A tryptophan on one of the target's helices marks this site, and the starting binder lays neighboring prolines from its third binding loop, CDR3, against it. The target is a DUF6306 domain-containing protein from Rhodospirillales, and the binder is a nanobody. Every structure and change in binding described here is a computational prediction, not an experimental observation.

Target sequence: MNAVDRKRAVSSDQNTDDHGDLRAPRFDGPLSDSELDELINLLIETIRAGAKVAAVFACRASCQNKRGMYLDIQADASKAIQTLSRLLKARGVEPSDATNGFFDRAMELPERADRIAFFLRGQSWLLATLREALPHLQDAEISAAFADCIEQVERNRERAQSYMNGL

Starting nanobody: EVQLVESGGGVVQPGGSLRLSCAASGFTFSYYYMSWVRQAPGKGPEWVSAISDDGRLTYYADSVKGRFTISRDNSKNTLYLQMNSLRPEDTALYYCAKDLPPGSRNGPDISSQGTLVTVSS

In silico complex, binder last:
């Protein structure tokens, strides 16, 4: 298991937010190389977990009525993950293939409406993190990729909000 | 540096009302969900309420639903909690916090002084 995989396993399942100031990322200046790589993998894992939540919810509620939304969420999540994975590969870092505890926590909620509200909270956290990181990125390609991911996560938040409004 | 400064606490009789404020600086307030958390004497932190970044979604613990109203003004970087029909069990130190990252199992980081609410007859 490489260093990224060991870091990922600790980060995704054991509340990475508890182990220091990175619980709520702070952007006081440029990110170090390792901070950037850790952030990108956290984003990848969170987006993947969120897509899994959306898939389960859409299928269980009414697969025919929600198939289009599920496919659109999966497509935009895949684009965001692909974009972030390309950044890591270009940096010589293996992208994470895992999800994190977001899925399990969402499934612990008893009501469907609570699960989709939790999904919205996760999308909003992703957006806040991407947006706050953006001014501190020093590479134009990385900045453009984060902007693309923002666009894709925004669309998925909008889709989930529309679903929630129809409950 | 992130700073959250709570105010508006005080002593009230049961059934009374208070409005708490939380002034935020050092981060882009309008990007984040925000929460109110309280800690009663001798007890652990208890989540009270949350509000989405644009203010359109609100969430409440069952113990305060119908009595408390969370709101925000992104132009003033300020979070509010209107507390009505206060009860002695609402007595606590009240904190605001940035929302937790997804997958977190821990309570919020409380790094501010909070504002004290005392409800007593």
């Amino acid at each position: 298991m490489n260093a990224v995989d060991r870091k990922r396993a600790v980060s995704s399942d054991q509340n990475t937010d508890d182990h220091g100031d990175l619980r709520a990322p702070r952007f006081d200046g440029p990110l170090s190389d390792s901070e950037l790589d850790e952030l990108i993998n956290l984003l990848i894992e969170t987006i993947r977990a969120g897509a899994k939540v959306a898939a389960v919810f859409a299928c269980r509620a009414s697969c025919q009525n929600k198939r289009g939304m599920y496919l659109d969420i999966q497509a935009d999540a895949s684009k965001a993950i692909q974009t972030l994975s390309r950044l890591l590969k270009a940096r010589g870092v293996e992208p994470s293939d895992a999800t994190n505890g977001f899925f399990d926590r969402a499934m612990e909620l008893p009501e469907r409406a609570d699960r989709i509200a939790f999904f919205l909270r996760g999308q909003s956290w992703l957006l806040a993190t991407l947006r706050e990181a953006l001014p501190h990125l020093q590479d134009a390609e990385i900045s453009a990729a984060f902007a693309d991911c923002i666009e894709q996560v925004e669309r998925n938040r909008e889709r989930a909000q529309s679903y929630m409004n129809g409950l | 540096e992130v700073q959250l400064v709570e105010s508006g606490g005080g002593v009230v009789q049961p059934g009374g009302s208070l409005r708490l404020s939380c002034a935020a600086s050092g981060f882009t307030f309008s990007y984040y969900y925000m929460s109110w958390v309280r800690q009663a004497p001798g007890k652990g932190p208890e989540w009270v309420s949350a509000i989405s970044d644009d203010g359109r979604l609100t969430y409440y613990a069952d113990s305060v639903k119908g009595r408390f109203t969370i709101s925000r003004d992104n132009s003033k970087n300020t979070l509010y909690l209107q507390m009505n029909s206060l009860r002695p069990e609402d007595t606590a130190l009240y904190y605001c916090a940035k929302d937790l990252p997804p997958g977190s199992r821990n309570g919020p980081d409380i790094s501010s002084q909070g504002t004290l609410v005392t409800v007593s007859s």

Numbering runs sequentially along each chain, without an antibody scheme. All substitutions are in the binder, and each trial is compared with the template, the best design so far.

Trial 1, p.Asn106Gly+p.Pro108Tyr in CDR3, is expected to help. Pro108 has no stable partner, whereas Tyr108 rests against target Arg6, as does binder Trp47 in the shifted pose. Position 106 trades one set of faint contacts for another. An aromatic ring suits arginine's flat charged group, but neither substitution is tested alone. Both enter the template.

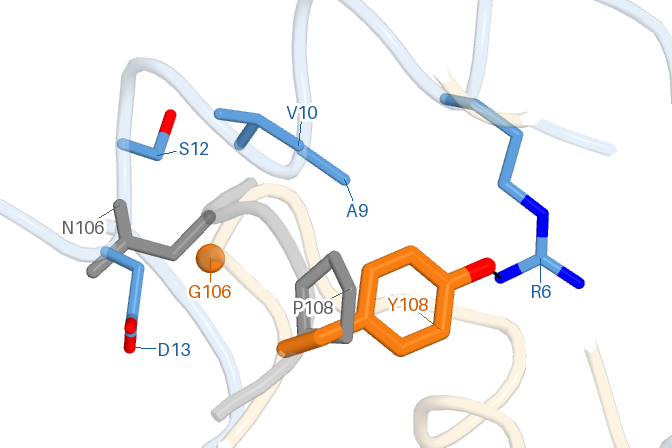
The p.Asn106Gly+p.Pro108Tyr sites near target Arg6, Ala9 and Asp13, with the old binder laid onto the new pose, old side chains gray, new ones orange and target residues blue. The close-ups each come from a single predicted structure, whose polar contacts are dashed; the text counts only contacts that most of the models share.

Trial 2, p.Asp99Trp+p.Pro102Ile, underperforms badly in silico. In the template, Asp99 forms salt bridges with target Arg6 and Arg121, while Pro102 nestles among target Phe102, Phe118, Arg121, Gly122 and Trp125. The variant cannot be placed reliably, so its contacts are unknown. Lost charge pairing or a poorer fit at 102 could be responsible.

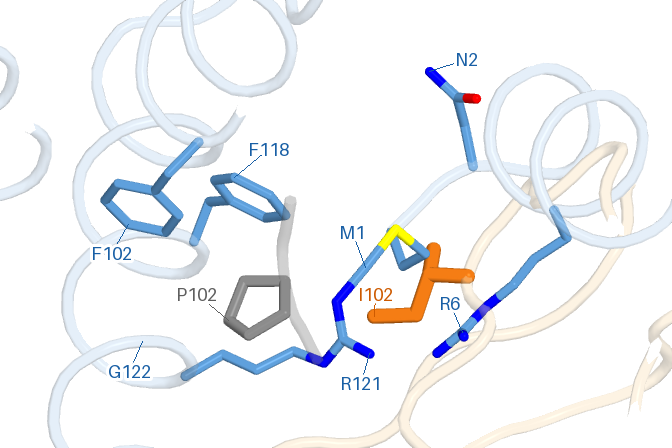
The p.Pro102Ile substitution laid onto the earlier pose, near target Phe102, Phe118 and Arg121.

Trial 3, p.Leu100Gly, is far more likely to bind, by the model. Leu100 makes a backbone hydrogen bond with target Arg121, while Gly100 only grazes target Trp125. As the binder shifts, its Pro102 regains target Thr46 and its Tyr59 regains target Ala117, although Trp47 leaves target Arg6. Removing the side chain may let CDR3 settle better against the helices. Gly100 is carried forward.

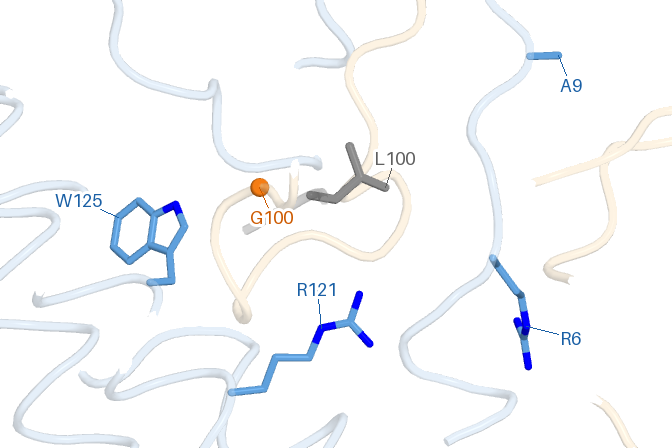
The p.Leu100Gly site with target Arg121 and Trp125.

Trial 4, p.Pro102Gln+p.Ser104Arg, is expected to hurt severely. Pro102 sits against target Thr46, Phe102, Gly122 and Trp125, Ser104 lies against target Asp21 and Leu22, and both make backbone hydrogen bonds with target Arg105. No trustworthy arrangement emerges for the variant. Long polar side chains probably fit poorly where these compact ones sit, though their effects cannot be separated.

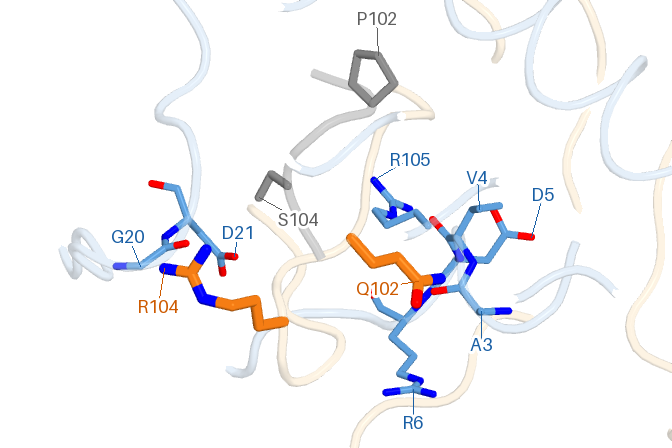
The p.Pro102Gln+p.Ser104Arg variant laid onto the earlier pose, near target Asp21 and Arg105.

Trial 5, p.Gly103Arg, underperforms by a wide margin in silico. Gly103 lightly brushes target Leu22, Asn100, Gly101, Phe102 and Arg105. Arg103 instead meets target Asp21, and its neighbors lose their holds: Pro101 on target Ala24, Pro102 on target Arg105 and Ser104 on target Leu22. The loop seems unable to house the side chain without moving.

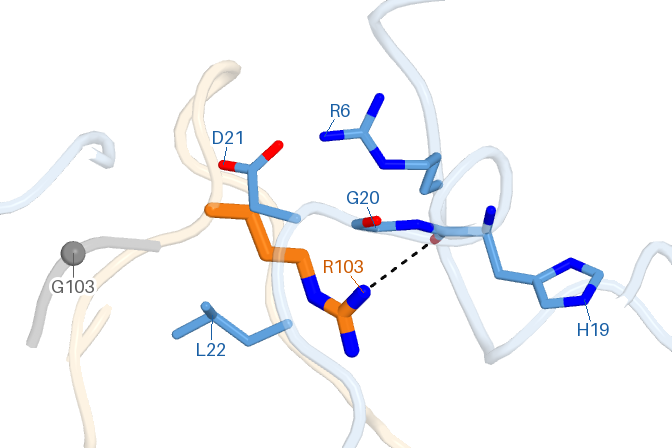
The p.Gly103Arg site near target Asp21 and Leu22, with the old binder laid onto the new pose.

In trial 6, p.Pro102Trp makes the design less likely to bind, by the model. Proline's snug contacts and backbone hydrogen bond give way to glancing contacts with target Asn100, Phe102 and Phe118. Binder Trp47 recovers target Arg6, but losses include the hydrogen bond from Tyr32 to target Glu132. The indole is presumably too large for proline's niche.

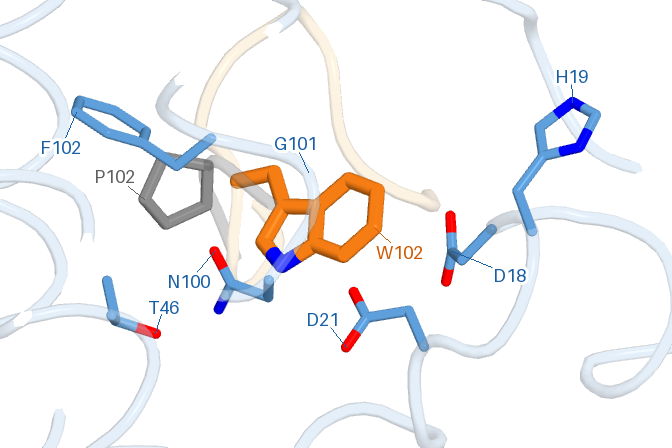
The p.Pro102Trp site with target Thr46, Asn100 and Phe102.

Trial 7, p.Pro101Met, is expected to hurt greatly. Pro101 touches target Leu22, Ala24 and Trp125, of which methionine keeps only Trp125. Binder Pro102 and Ser104 lose their backbone hydrogen bonds with target Arg105, although Gly103 gains one. Proline's ring restricts the backbone and may hold this loop in shape as flexible methionine cannot.

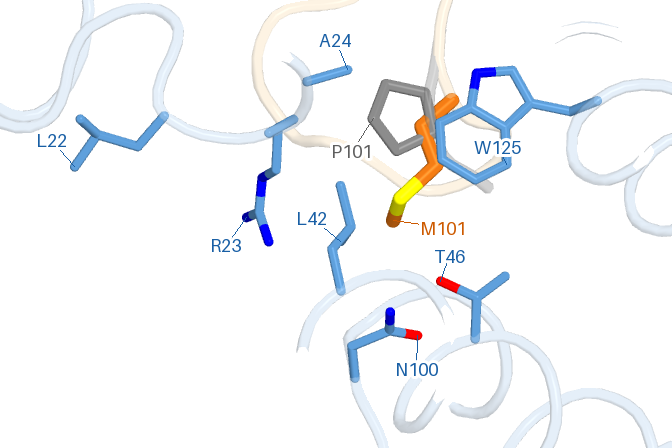
The p.Pro101Met site with target Leu22, Ala24 and Trp125.

Trial 8, p.Tyr32Lys+p.Tyr33Trp in the first binding loop, CDR1, strongly underperforms in silico. Tyr32 lies against target Ala128 and hydrogen-bonds to target Glu132, while Tyr33 covers Arg121 and Ser124 of the target. Lysine could in principle pair with the glutamate, yet the model finds no dependable placement. The tyrosines' shape may matter more than added charge.

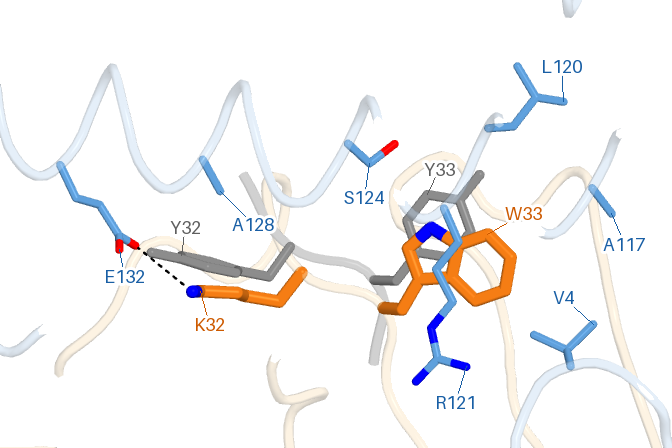
The p.Tyr32Lys+p.Tyr33Trp sites with target Arg121, Ser124, Ala128 and Glu132.

Trial 9, p.Gly103Val+p.Tyr108His, is much less likely to bind, by the model. Valine presses against target Leu22, Asn100, Gly101 and Phe102, which glycine only skims, and His108 loses tyrosine's faint contact with target Arg121. Binder Tyr59 also leaves target Ala117. The closer contact at 103 may amount to crowding, though histidine could share the blame.

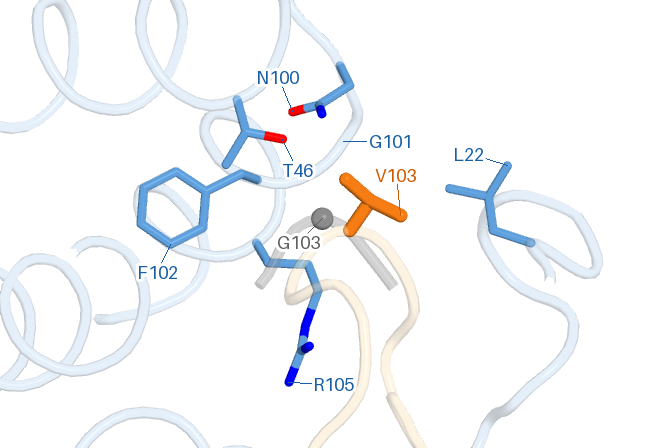
The p.Gly103Val site with target Leu22, Asn100, Gly101 and Phe102.

Trial 10, p.Ser104Gly+p.Gly106Asn, is expected to hurt. Gly104 keeps the backbone hydrogen bond with target Arg105 but gives up serine's contacts with target Asp21 and Leu22. Asn106 gains a hydrogen bond to that aspartate, while binder Arg105 loses its salt bridge with target Glu108. The new bond apparently fails to offset the losses.

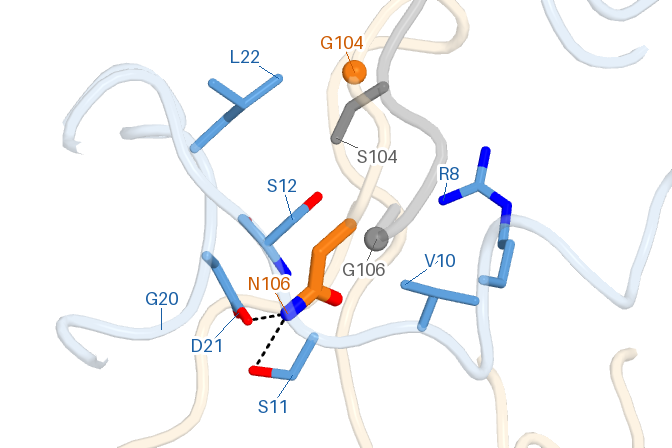
The p.Ser104Gly+p.Gly106Asn sites with target Asp21 and Leu22.

With p.Tyr32Asp+p.Arg105His, trial 11 underperforms heavily in silico. In the template, Tyr32 hydrogen-bonds to target Glu132, and binder Arg105 reaches target Asp21 and Glu108 despite lying against the target's own positive Arg105. The variant's placement is too uncertain to read. Plausibly, aspartate repels Glu132, and the shorter, mostly neutral histidine cannot replace the salt bridge to Glu108.

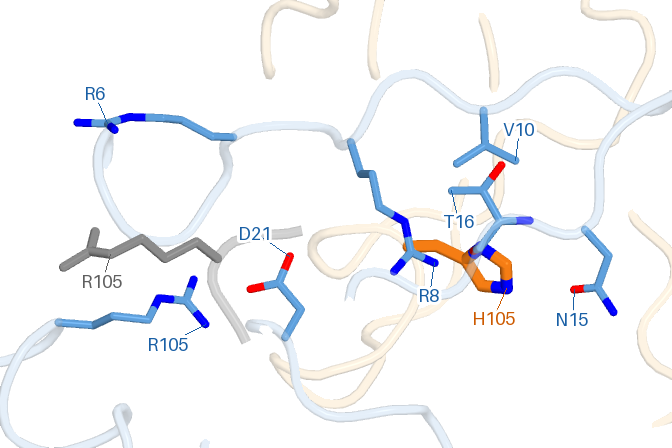
The p.Arg105His substitution laid onto the earlier pose, near target Asp21 and Arg105.

With p.Phe27Tyr+p.Gly107Phe, trial 12 outperforms the template in silico. Position 27 in CDR1 grazes target Glu132 before and after. Phe107 lightly touches target Arg8 and Leu22, where glycine has no lasting partner, and the binder shifts. Such faint contacts do not explain the gain or show which substitution supplies it. Both join the template.

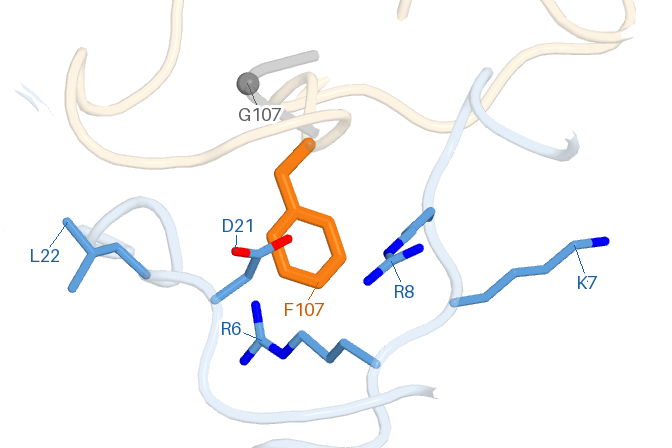
The p.Gly107Phe site with target Arg8 and Leu22.

Trial 13, p.Gly103Glu+p.Tyr108Asn, is expected to hurt markedly. Glu103 leans on target Asn100 and Gly101, replacing glycine's light touch, and Asn108 loses tyrosine's slight contact with target Ala9 and Val10. Binder Ser35 loses its hydrogen bond to target Arg121, and Pro45 leaves target Val10. Crowding at 103 again fits, although the change at 108 may contribute.

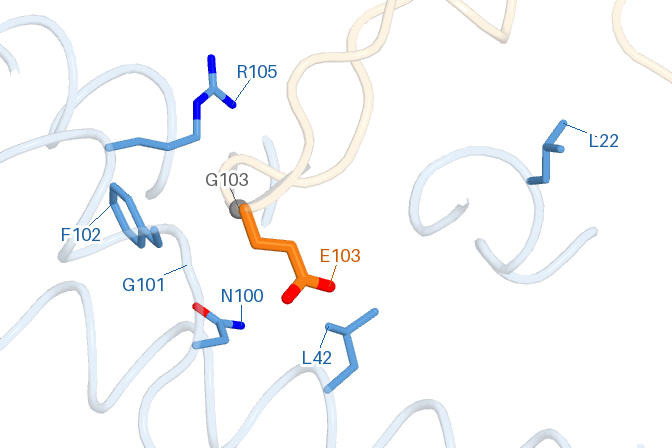
The p.Gly103Glu site with target Asn100, Gly101 and Arg105.

Trial 14, p.Gly100Val+p.Tyr108Phe, is far less likely to bind, by the model. In this template Gly100 makes a backbone hydrogen bond with target Trp125, whereas valine merely brushes that residue and target Arg121. Phe108 gains closer contact with target Ala9 and Ser11, but binder Ser35 and Pro102 lose hydrogen bonds. Together with trial 3, this suggests that bulk at 100 unseats the loop, though the missing hydroxyl at 108 could also matter.

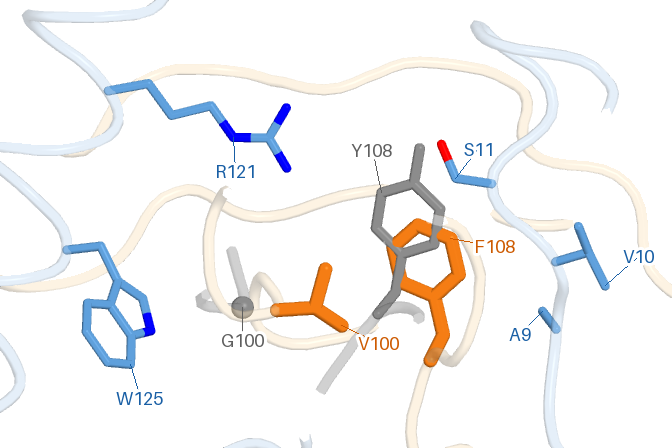
The p.Gly100Val+p.Tyr108Phe sites with target Ala9, Ser11, Arg121 and Trp125.

Trial 15, p.Tyr33Asp+p.Gly106Asn, underperforms sharply in silico. Asp33 hydrogen-bonds to target Ser124 but loses the ring's contact with target Arg121, and Asn106 finds no steady partner. Binder Leu57 and Tyr59 gain contacts in the altered pose, while Thr28 and Pro102 lose backbone hydrogen bonds. A small acid appears to be a poor replacement for an aromatic surface, even near an arginine.

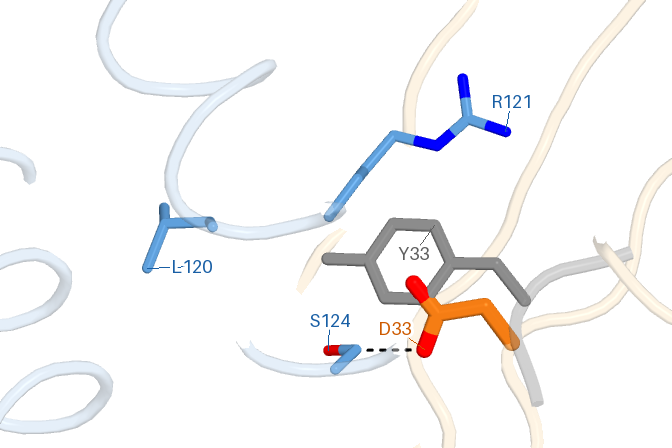
The p.Tyr33Asp site with target Leu120, Arg121 and Ser124.

Trial 16, p.Gly106Asn alone, is expected to make little difference. Glycine skims target Arg8 and Ser11, whereas asparagine rests against target Asp21 and hydrogen-bonds to it. The extra bond brings no clear predicted benefit, and the template keeps Gly106. This result points to p.Tyr33Asp as the main cost in trial 15 and, less surely because the template differs, to p.Ser104Gly in trial 10.

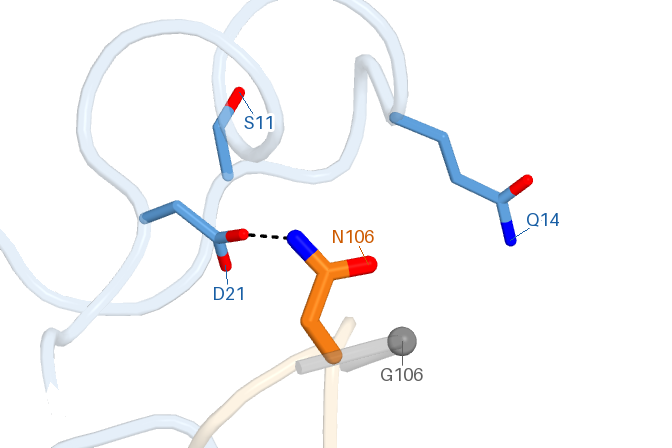
The p.Gly106Asn site with target Ser11, Gln14 and Asp21.

The best design of the series comes from trial 12. It carries p.Phe27Tyr+p.Leu100Gly+p.Asn106Gly+p.Gly107Phe+p.Pro108Tyr and, by the model, is far more likely to bind than the starting nanobody, with a confidently predicted interface.

Final nanobody: EVQLVESGGGVVQPGGSLRLSCAASGYTFSYYYMSWVRQAPGKGPEWVSAISDDGRLTYYADSVKGRFTISRDNSKNTLYLQMNSLRPEDTALYYCAKDGPPGSRGFYDISSQGTLVTVSS

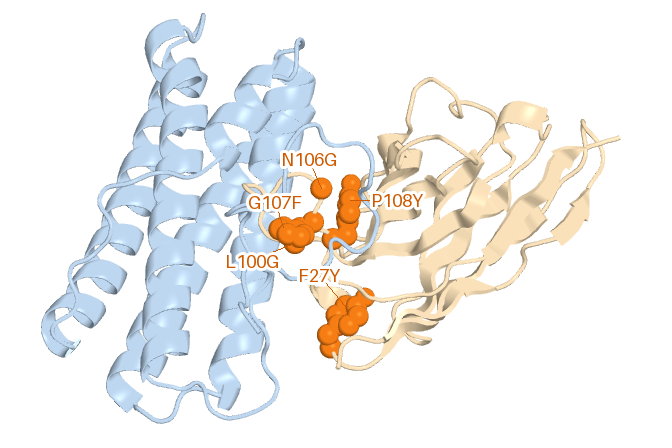
The whole final complex, with the target pale blue, the binder pale orange and side chains that differ from the start as orange spheres.

The predictions favor a compact Gly-Pro-Pro-Gly-Ser stretch at binder positions 100 to 104. Its prolines lie against target Trp125, with Pro102 also meeting target Thr46, Phe102 and Gly122, and backbone hydrogen bonds tie the stretch to target Trp125 and Arg105. Glycine at 100 is the only gain traced to a single substitution, and every design with a side chain at 103 fares far worse.

Around this core, the favored designs keep Tyr32 against target Ala128 and Glu132, and Tyr33 against target Arg121 and Ser124. They also keep salt bridges from binder Asp99 to target Arg121, binder Arg105 to target Glu108 and binder Asp53 to target Arg157, though none is tested in isolation. Aromatic residues at 27, 107 and 108 are supported only by paired substitutions, and 106 accepts glycine or asparagine. The predictions argue against bulk at 100 and 103, replacing either proline, and charged residues in place of Tyr32 or Tyr33. They also disfavor gaining a local contact at the price of dislodging the loop around target Trp125.